The surface that the binder covered was made of loops and helices, with a phenylalanine and a methionine offering nonpolar contact and an arginine and an aspartate offering charge. It belonged to an NAD-binding protein from Halomonas, and the binder was a 92-residue miniprotein. Every structure and every effect on binding described here was predicted by computation, and none was measured.

Target sequence, possibly one domain of the protein: MAITVALSFVIAAPLNRIAHQLFDRWENSLLRFERHARHPDEQPVDLGSATILVLGMGRTGNAAYDFFTDKGLAAVGIDSDPNKINTQRHVFYGDIEDVGFWHHLDIAQITAVTLATPELESKLIATRELREAGFTGHIIAGIHFQDEAEPLHAAGVDQTYLLMTGAGIGIAEKTWECLQSPPL

Starting binder sequence: SNDDFKIVDSDYFEFNGRPSLESTFVNEDGYTIELYLALYGGEIIPYDIGLLDPDGEDVSSEKYKDDMDLLNAIDAEDFQQAVEALREAIAQ

This is the structural model for those sequences.
């Protein structure tokens, strides 16, 4: 019995996190020696007039962002993948698992936050950072599995949304089709 | 059936504490379907799906109304092949 295990996802994630940790340490050291110039890699995220913050700009985040802007709401997206920064959406670089990000973020005008990152732990971290900073607006989280809802609500999320709500029904429908297609 | 997608890769991993699989399908035109399966509640379910064009851009919403329409574009045999791949990875 042969099992193929993909290691690329696991390896890439730890390396990316290590790089961010090293960057933060270098940035802090440089700040102690700077005169007046702000560090090039530590730019404050200017949310401008945005009232909606979207964390994670993958498929879910992009769709949420586009929905808000189609309704005429001002939104800003945050992602830690530099390749997600684009000119069609107002997406800024940020690592929501980095306390330095939260320290420099001014969310006074934000009324709602959409958690669109895939990992449960990143959504929990963002929720805790928001509530500890005194954010009283709405936090809505996209979830992949229904049992993510309880820990997210306990952390302070207001609502969860199951992203593939029809997935179980879809599998059942395909199974049903097979059962209804007996041999001619 | 419609697009002749063929499996080209399956990556087993843990996602949010669950055995999961990314199955990658490519058709003759270079479009890619990325299907994500997980063991949840004793069943293998899809929890995410996307369609990429040959340049790697996500075109799911341009080509399909929603994720269920995209999932339905996978032939039942191809879908079962991905489900079996996760079952085999779990049974290890």
């Amino acid at each position: 019995m042969a099992i193929t295990v993909a290691l690329s996802f696991v390896i890439a994630a730890p390396l990316n996190r290590i790089a961010h940790q090293l960057f933060d340490r270098w940035e802090n050291s440089l700040l102690r020696f700077e005169r007046h110039a702000r560090h090039p890699d530590e730019q404050p995220v200017d949310l401008g007039s945005a009232t909606i913050l979207v964390l994670g700009m993958g498929r879910t985040g992009n769709a949420a962002y586009d929905f808000f802007t189609d309704k005429g709401l001002a939104a800003v997206g945050i992602d830690s993948d530099p390749n997600k920064i684009n000119t069609q959406r107002h997406v800024f670089y940020g690592d929501i698992e980095d306390v330095g990000f939260w320290h420099h973020l001014d969310i006074a005008q934000i009324t709602a936050v959409t958690l669109a990152t895939p990992e449960l732990e990143s959504k929990l971290i963002a929720t805790r950072e928001l509530r500890e900073a005194g954010f009283t607006g709405h936090i809505i989280a996209g979830i992949h599995f229904q049992d993510e809802a309880e820990p997210l609500h306990a952390a302070g999320v207001d609502q969860t949304y199951l992203l593939m709500t029809g997935a179980g029904i879809g599998i059942a429908e395909k199974t049903w089709e097979c059962l209804q297609s007996p041999p001619l | 059936s419609n697009d002749d997608f063929k499996i080209v890769d399956s990556d087993y991993f843990e996602f949010n504490g669950r055995p999961s699989l990314e199955s990658t399908f490519v058709n003759e035109d270079g479009y890619t379907i990325e299907l994500y399966l997980a063991l949840y509640g004793g069943e293998i379910i899809p929890y995410d799906i996307g369609l990429l064009d040959p340049d790697g851009e996500d075109v799911s919403s341009e080509k399909y109304k929603d994720d269920m329409d995209l999932l339905n574009a996978i032939d039942a045999e191809d879908f079962q092949q991905a489900v079996e791949a996760l079952r085999e990875a779990i049974a290890q």

At the start, the binder's Phe15, Arg18, Ala38, Tyr40, Ile45 and Tyr47 surrounded target Phe145, and Arg18 also formed a salt bridge with target Asp147. Binder Pro46 and Ile49 lay against target Met164, while binder Asp48, Asp58 and Asp67 paired with target Arg59. Each step changed the baseline, meaning the best design so far, and was compared with it.

In the first step, Arg18His + Tyr40Lys + Asp48Ile + Asp58Ala was predicted to be very harmful. The variant could not be placed reliably on the target. It had given up side chains that paired with target Asp147 and Arg59, along with a ring beside target Phe145, and any of these losses might have mattered.

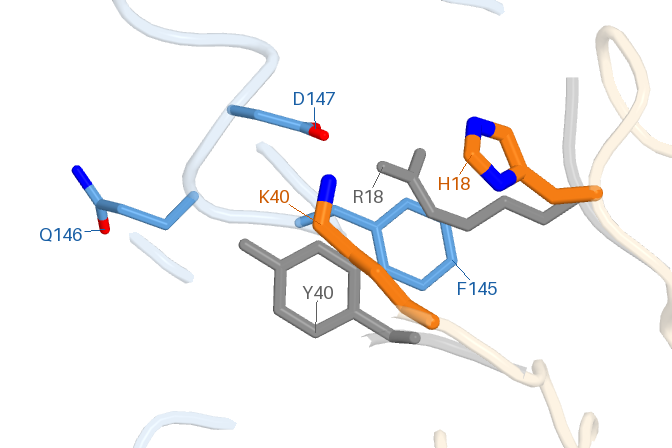
Tyr40Lys and Arg18His are overlaid on the earlier pose, with old side chains gray, new ones orange, and target Phe145, Gln146 and Asp147 blue. Throughout, dashed lines are the polar contacts of just the one model drawn; the text goes by what most predictions agree on, which may be fewer bonds.

Asn16Ile + Pro46Tyr underperformed badly in silico, with no convincing bound arrangement. Isoleucine's side chain could not replace the hydrogen bond from binder Asn16 to the backbone of target Leu120. Tyrosine may also have fitted poorly where the compact proline had met target Met164, Ala167 and Ile171.

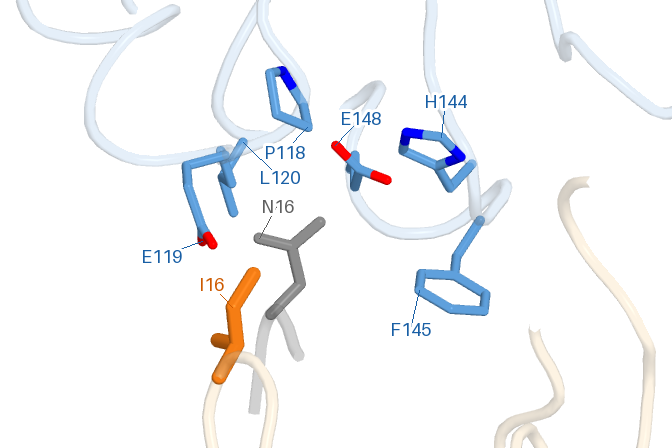
Asn16Ile is overlaid on the earlier pose near target Pro118, Leu120 and Phe145.

Ser10Asn + Leu52Tyr + Asp67Arg was predicted to diminish binding sharply. Of these binder residues, only Asp67 had made steady contact, with target Arg59 and Met164. Its charge was reversed, but without a trustworthy model of the complex, that could not be separated from indirect effects of the other changes.

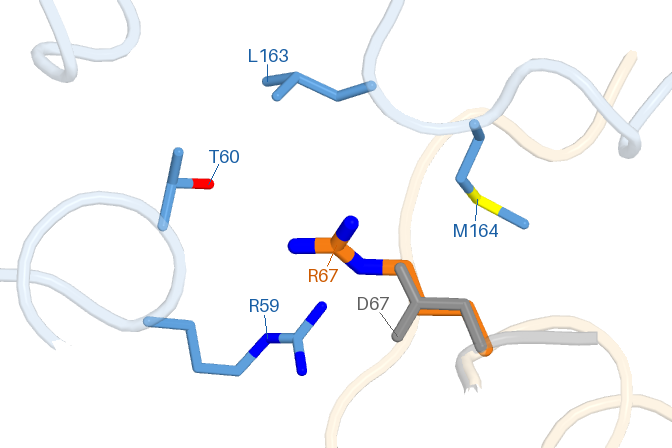
Asp67Arg is overlaid on the earlier pose beside target Arg59, Thr60, Leu163 and Met164.

Asn16His + Asp48Thr + Asp58Gln + Glu88Trp was predicted to be strongly harmful, and the binder's position became uncertain. Two acidic partners of target Arg59 turned neutral, a plausible cost, and the residue bonded to the backbone of target Leu120 was replaced too. Binder Glu88 had made no lasting contact.

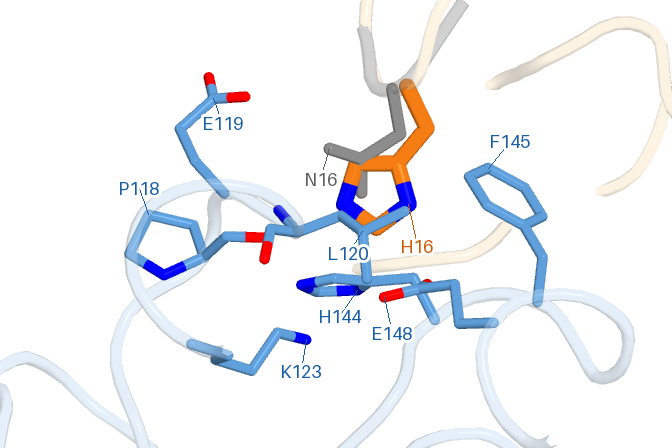
Asn16His is overlaid on the earlier pose near target Pro118, Leu120 and Glu148.

Ser10Asn + Pro46Tyr + Asp48Tyr + Asp67Val greatly underperformed the baseline in silico and yielded no dependable pose. It removed two carboxylates from around target Arg59 and put a bulky ring at a position facing target Met164, so lost attraction and crowding were both possible causes.

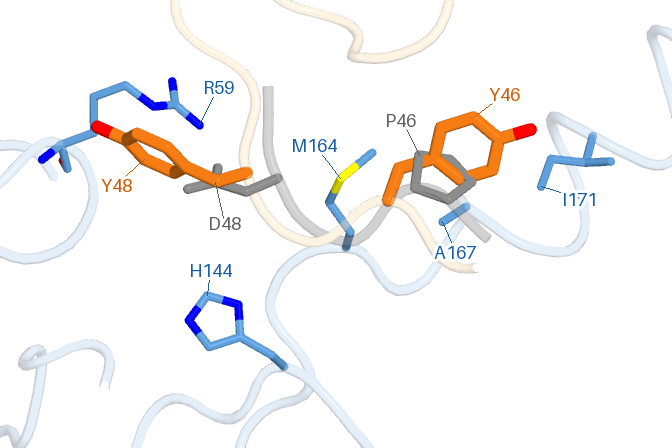
Asp48Tyr and Pro46Tyr are overlaid on the earlier pose with target Arg59, His144 and Met164.

Ser10Asn + Ser61Phe was predicted to be harmless, though without benefit. Neither position touched the target consistently before or after, although the binder adopted a different pose. The starting design remained the baseline.

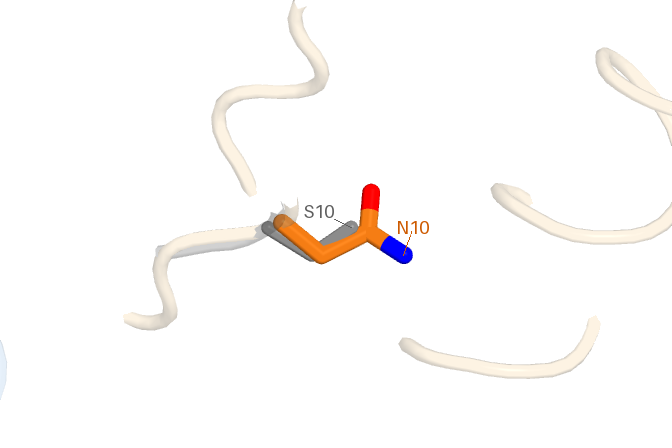
Ser10Asn is shown in the new pose, with no target residue near enough to draw.

Tyr47Phe + Ser60Thr + Asp67Arg was predicted to boost binding and became the baseline. Binder Phe47 kept the ring contacts with target His144 and Phe145, suggesting that the hydroxyl was dispensable, and binder residue 60 still only grazed target Arg59. The new Arg67 gave up a salt bridge but lay against target Arg59, despite their like charges, and hydrogen-bonded to target Thr60. As the pose shifted, binder Met68 reached target Met164 and binder Asn16 lost its bond to target Leu120.

No single change could be credited. Since Arg67 and Asn10 had now each been tolerated, however, Leu52Tyr or the particular combination became the likelier cause of the third step's loss.

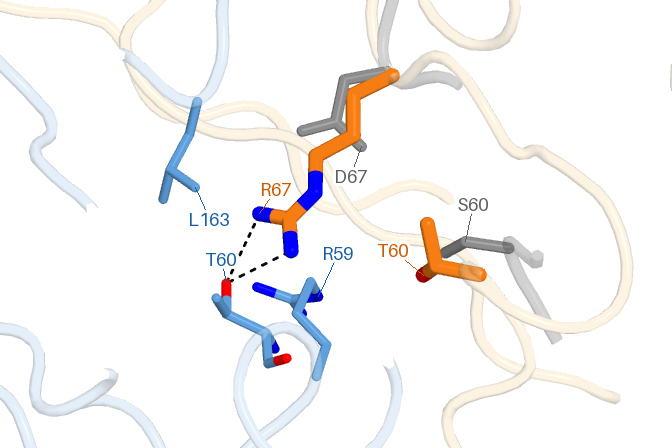
Asp67Arg and Ser60Thr are shown in the new pose with target Arg59, Thr60 and Leu163.

Phe15Asn + Gly56Leu + Leu71Ala was predicted to diminish binding greatly. Binder Phe15 had rested on target Pro118, His144 and Phe145, whereas the small, polar asparagine only brushed Phe145, probably a costly loss of nonpolar contact. Binder residue 56 still had no steady partner, and residue 71 traded a backbone hydrogen bond to target Lys174 for packing against Ala167 and Ile171. The binder also moved, parting its Arg67 from target Arg59 and its Met68 from target Met164.

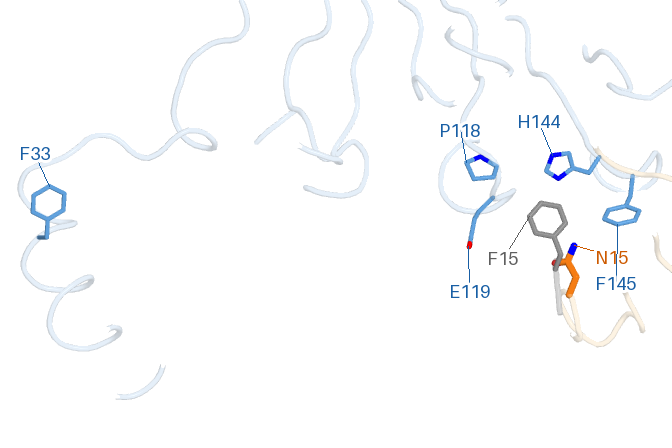
Phe15Asn is shown with target Pro118, His144 and Phe145.

Ser10Asn + Asp11Glu + Asn16Gln + Gly41Lys outperformed the baseline in silico, and all four changes were carried forward. Binder Asn16 had been only skimming the surface. In a shifted pose, glutamine, one methylene longer, hydrogen-bonded to the backbone of target Pro118 and leaned on target Phe145. The other three positions made no steady contact before or after, so the added reach was a likely explanation, though it was not tested alone.

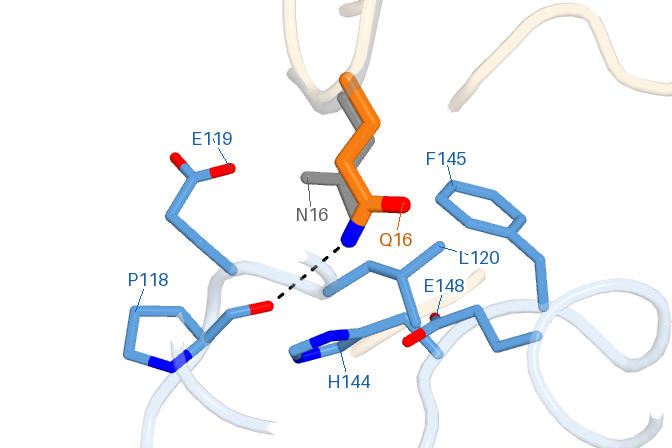
Asn16Gln is shown in the new pose with target Pro118, Leu120 and Phe145.

Gln16Glu + Asp48Glu + Asp58Ser + Arg67Leu was predicted to be severely harmful. The pose shifted, and binder Glu16 bonded to the backbone of target Leu120 but brought negative charge close to target Glu148. Both salt bridges to target Arg59 disappeared: binder Ser58 scarcely reached it, and Glu48 hydrogen-bonded to target His144 instead. Binder Leu67 retained only the contact with target Met164. Here, keeping the charge at position 48 was not enough to keep its partner.

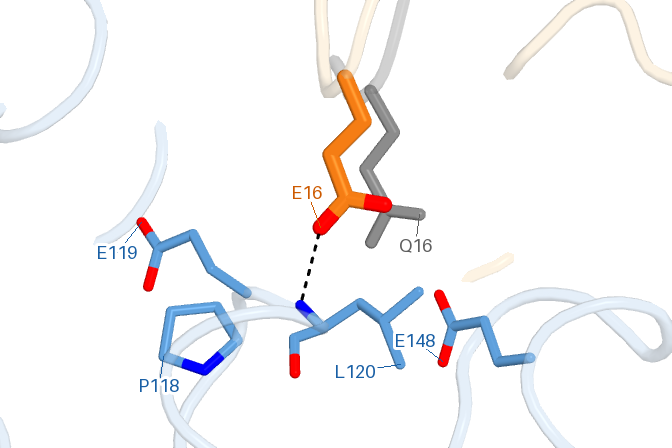
Gln16Glu is shown in the new pose with target Pro118, Glu119, Leu120 and Glu148.

Phe47Val + Asp48Leu underperformed by a wide margin in silico, leaving no credible placement. Valine lacked the broad ring that had covered target His144 and Phe145, and leucine, though similar in shape to aspartate, could not form a salt bridge with target Arg59. Two parts of the interface may thus have suffered together.

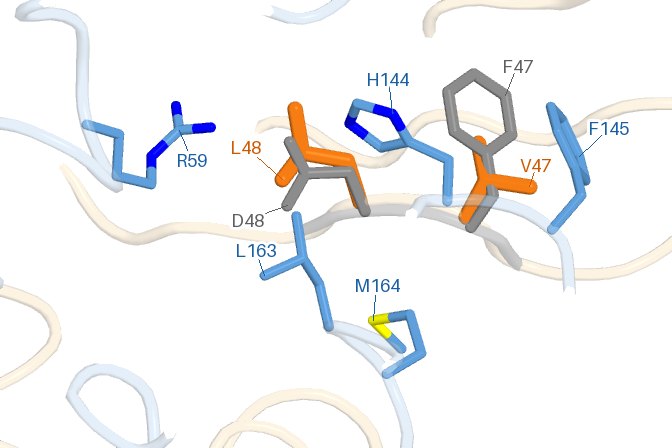
Phe47Val and Asp48Leu are overlaid on the earlier pose with target Arg59, His144 and Phe145.

Phe15Trp + Tyr40Val + Pro46Val + Asp48Gly was predicted to diminish binding steeply, and no reliable complex emerged. One ring beside target Phe145 grew, while another, which had also hydrogen-bonded to the backbone of target Asp147, was removed. The proline against target Met164 and an aspartate paired with target Arg59 went too, so the cause could not be localized.

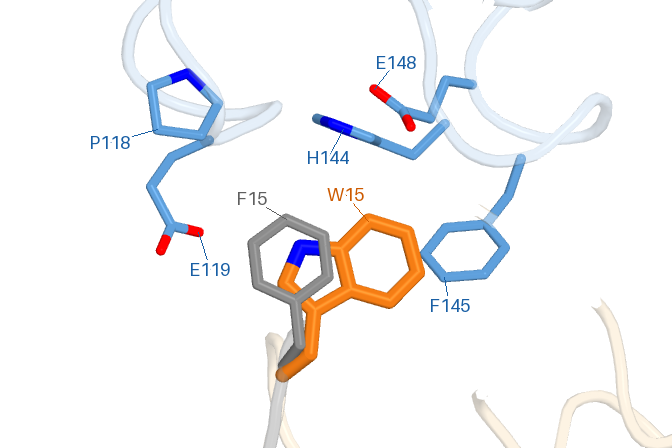
Phe15Trp is overlaid on the earlier pose near target Pro118, His144 and Phe145.

Ser61Phe + Asp66Ser was predicted to be helpful and gave the new baseline. Where binder Ser61 had hardly met target Ala63, phenylalanine settled against both Ala63 and Arg59; an aromatic face can suit a methyl group and an arginine side chain alike. Binder residue 66 lost a faint contact with target Gly166. With the shift in pose, binder Arg67 gained target Leu163, and binder Gln16 left target Pro118 and Phe145 to bond to the backbone of Leu120. Phe61 had made no steady contact in the sixth step, so any benefit from it apparently depended on Asp66Ser or the other differences between those designs.

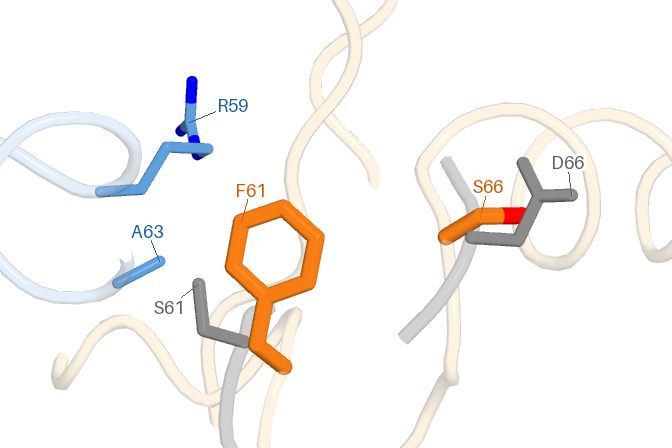
Ser61Phe and Asp66Ser are shown in the new pose with target Arg59 and Ala63.

Asn10Phe + Glu22Gln + Pro46Trp underperformed heavily in silico, with its pose unresolved. Only the proline had been in steady contact, with target Met164. As with tyrosine and valine there, the replacement may have disturbed a close fit or a backbone shape that proline maintained.

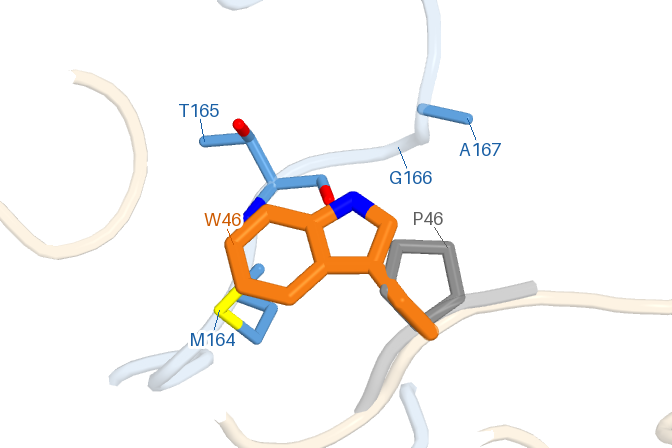
Pro46Trp is overlaid on the earlier pose beside target Met164, Thr165, Gly166 and Ala167.

Ile49Trp + Asp58Gln + Ala89Trp + Gln92Tyr was predicted to be very harmful. Binder Trp49 still touched target Met164, and positions 89 and 92 stayed out of steady contact. The likelier trouble lay at target Arg59: binder Gln58 rested on it without a salt bridge, and in the shifted pose Asp48 and Phe61 lost their hold on it. Binder Gln16 returned from target Leu120 to Pro118 and Phe145.

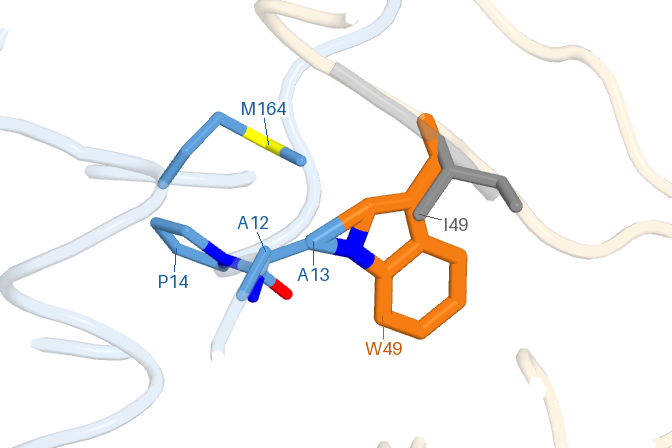
Ile49Trp is shown in the new pose with target Ala12, Ala13, Pro14 and Met164.

The best design came from the thirteenth step and carried Ser10Asn + Asp11Glu + Asn16Gln + Gly41Lys + Tyr47Phe + Ser60Thr + Ser61Phe + Asp66Ser + Asp67Arg. It far outperformed the start in silico, and its interface was predicted with confidence.

Final binder sequence: SNDDFKIVDNEYFEFQGRPSLESTFVNEDGYTIELYLALYKGEIIPFDIGLLDPDGEDVTFEKYKSRMDLLNAIDAEDFQQAVEALREAIAQ

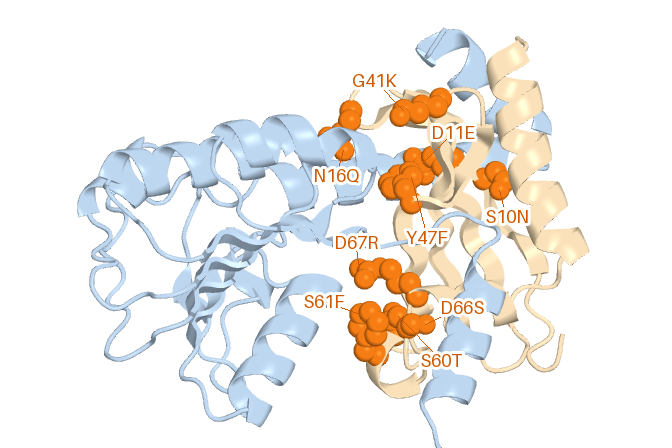
The whole final complex shows the target in pale blue, the binder in pale orange, and side chains that differ from the start as orange spheres.

The predictions favored a binder that enclosed target Phe145 with the rings of Phe15, Tyr40 and Phe47, supported by Ala38, Ile45 and an Arg18 paired with target Asp147. Nearby, they favored a neutral glutamine at binder position 16, able to reach the target's backbone. Target Met164 was best served by the binder's nonpolar Pro46, Ile49, Met68 and Leu71. Around target Arg59, the preferred arrangement was aspartate at binder positions 48 and 58, phenylalanine at 61 and arginine at 67, where a third acid was unnecessary.

The predictions argued against replacing binder Asp48, Asp58 or Pro46, removing the rings around target Phe145, or placing an acid near target Glu148. Those changes always came with others, so each caution remained an inference about a combined result.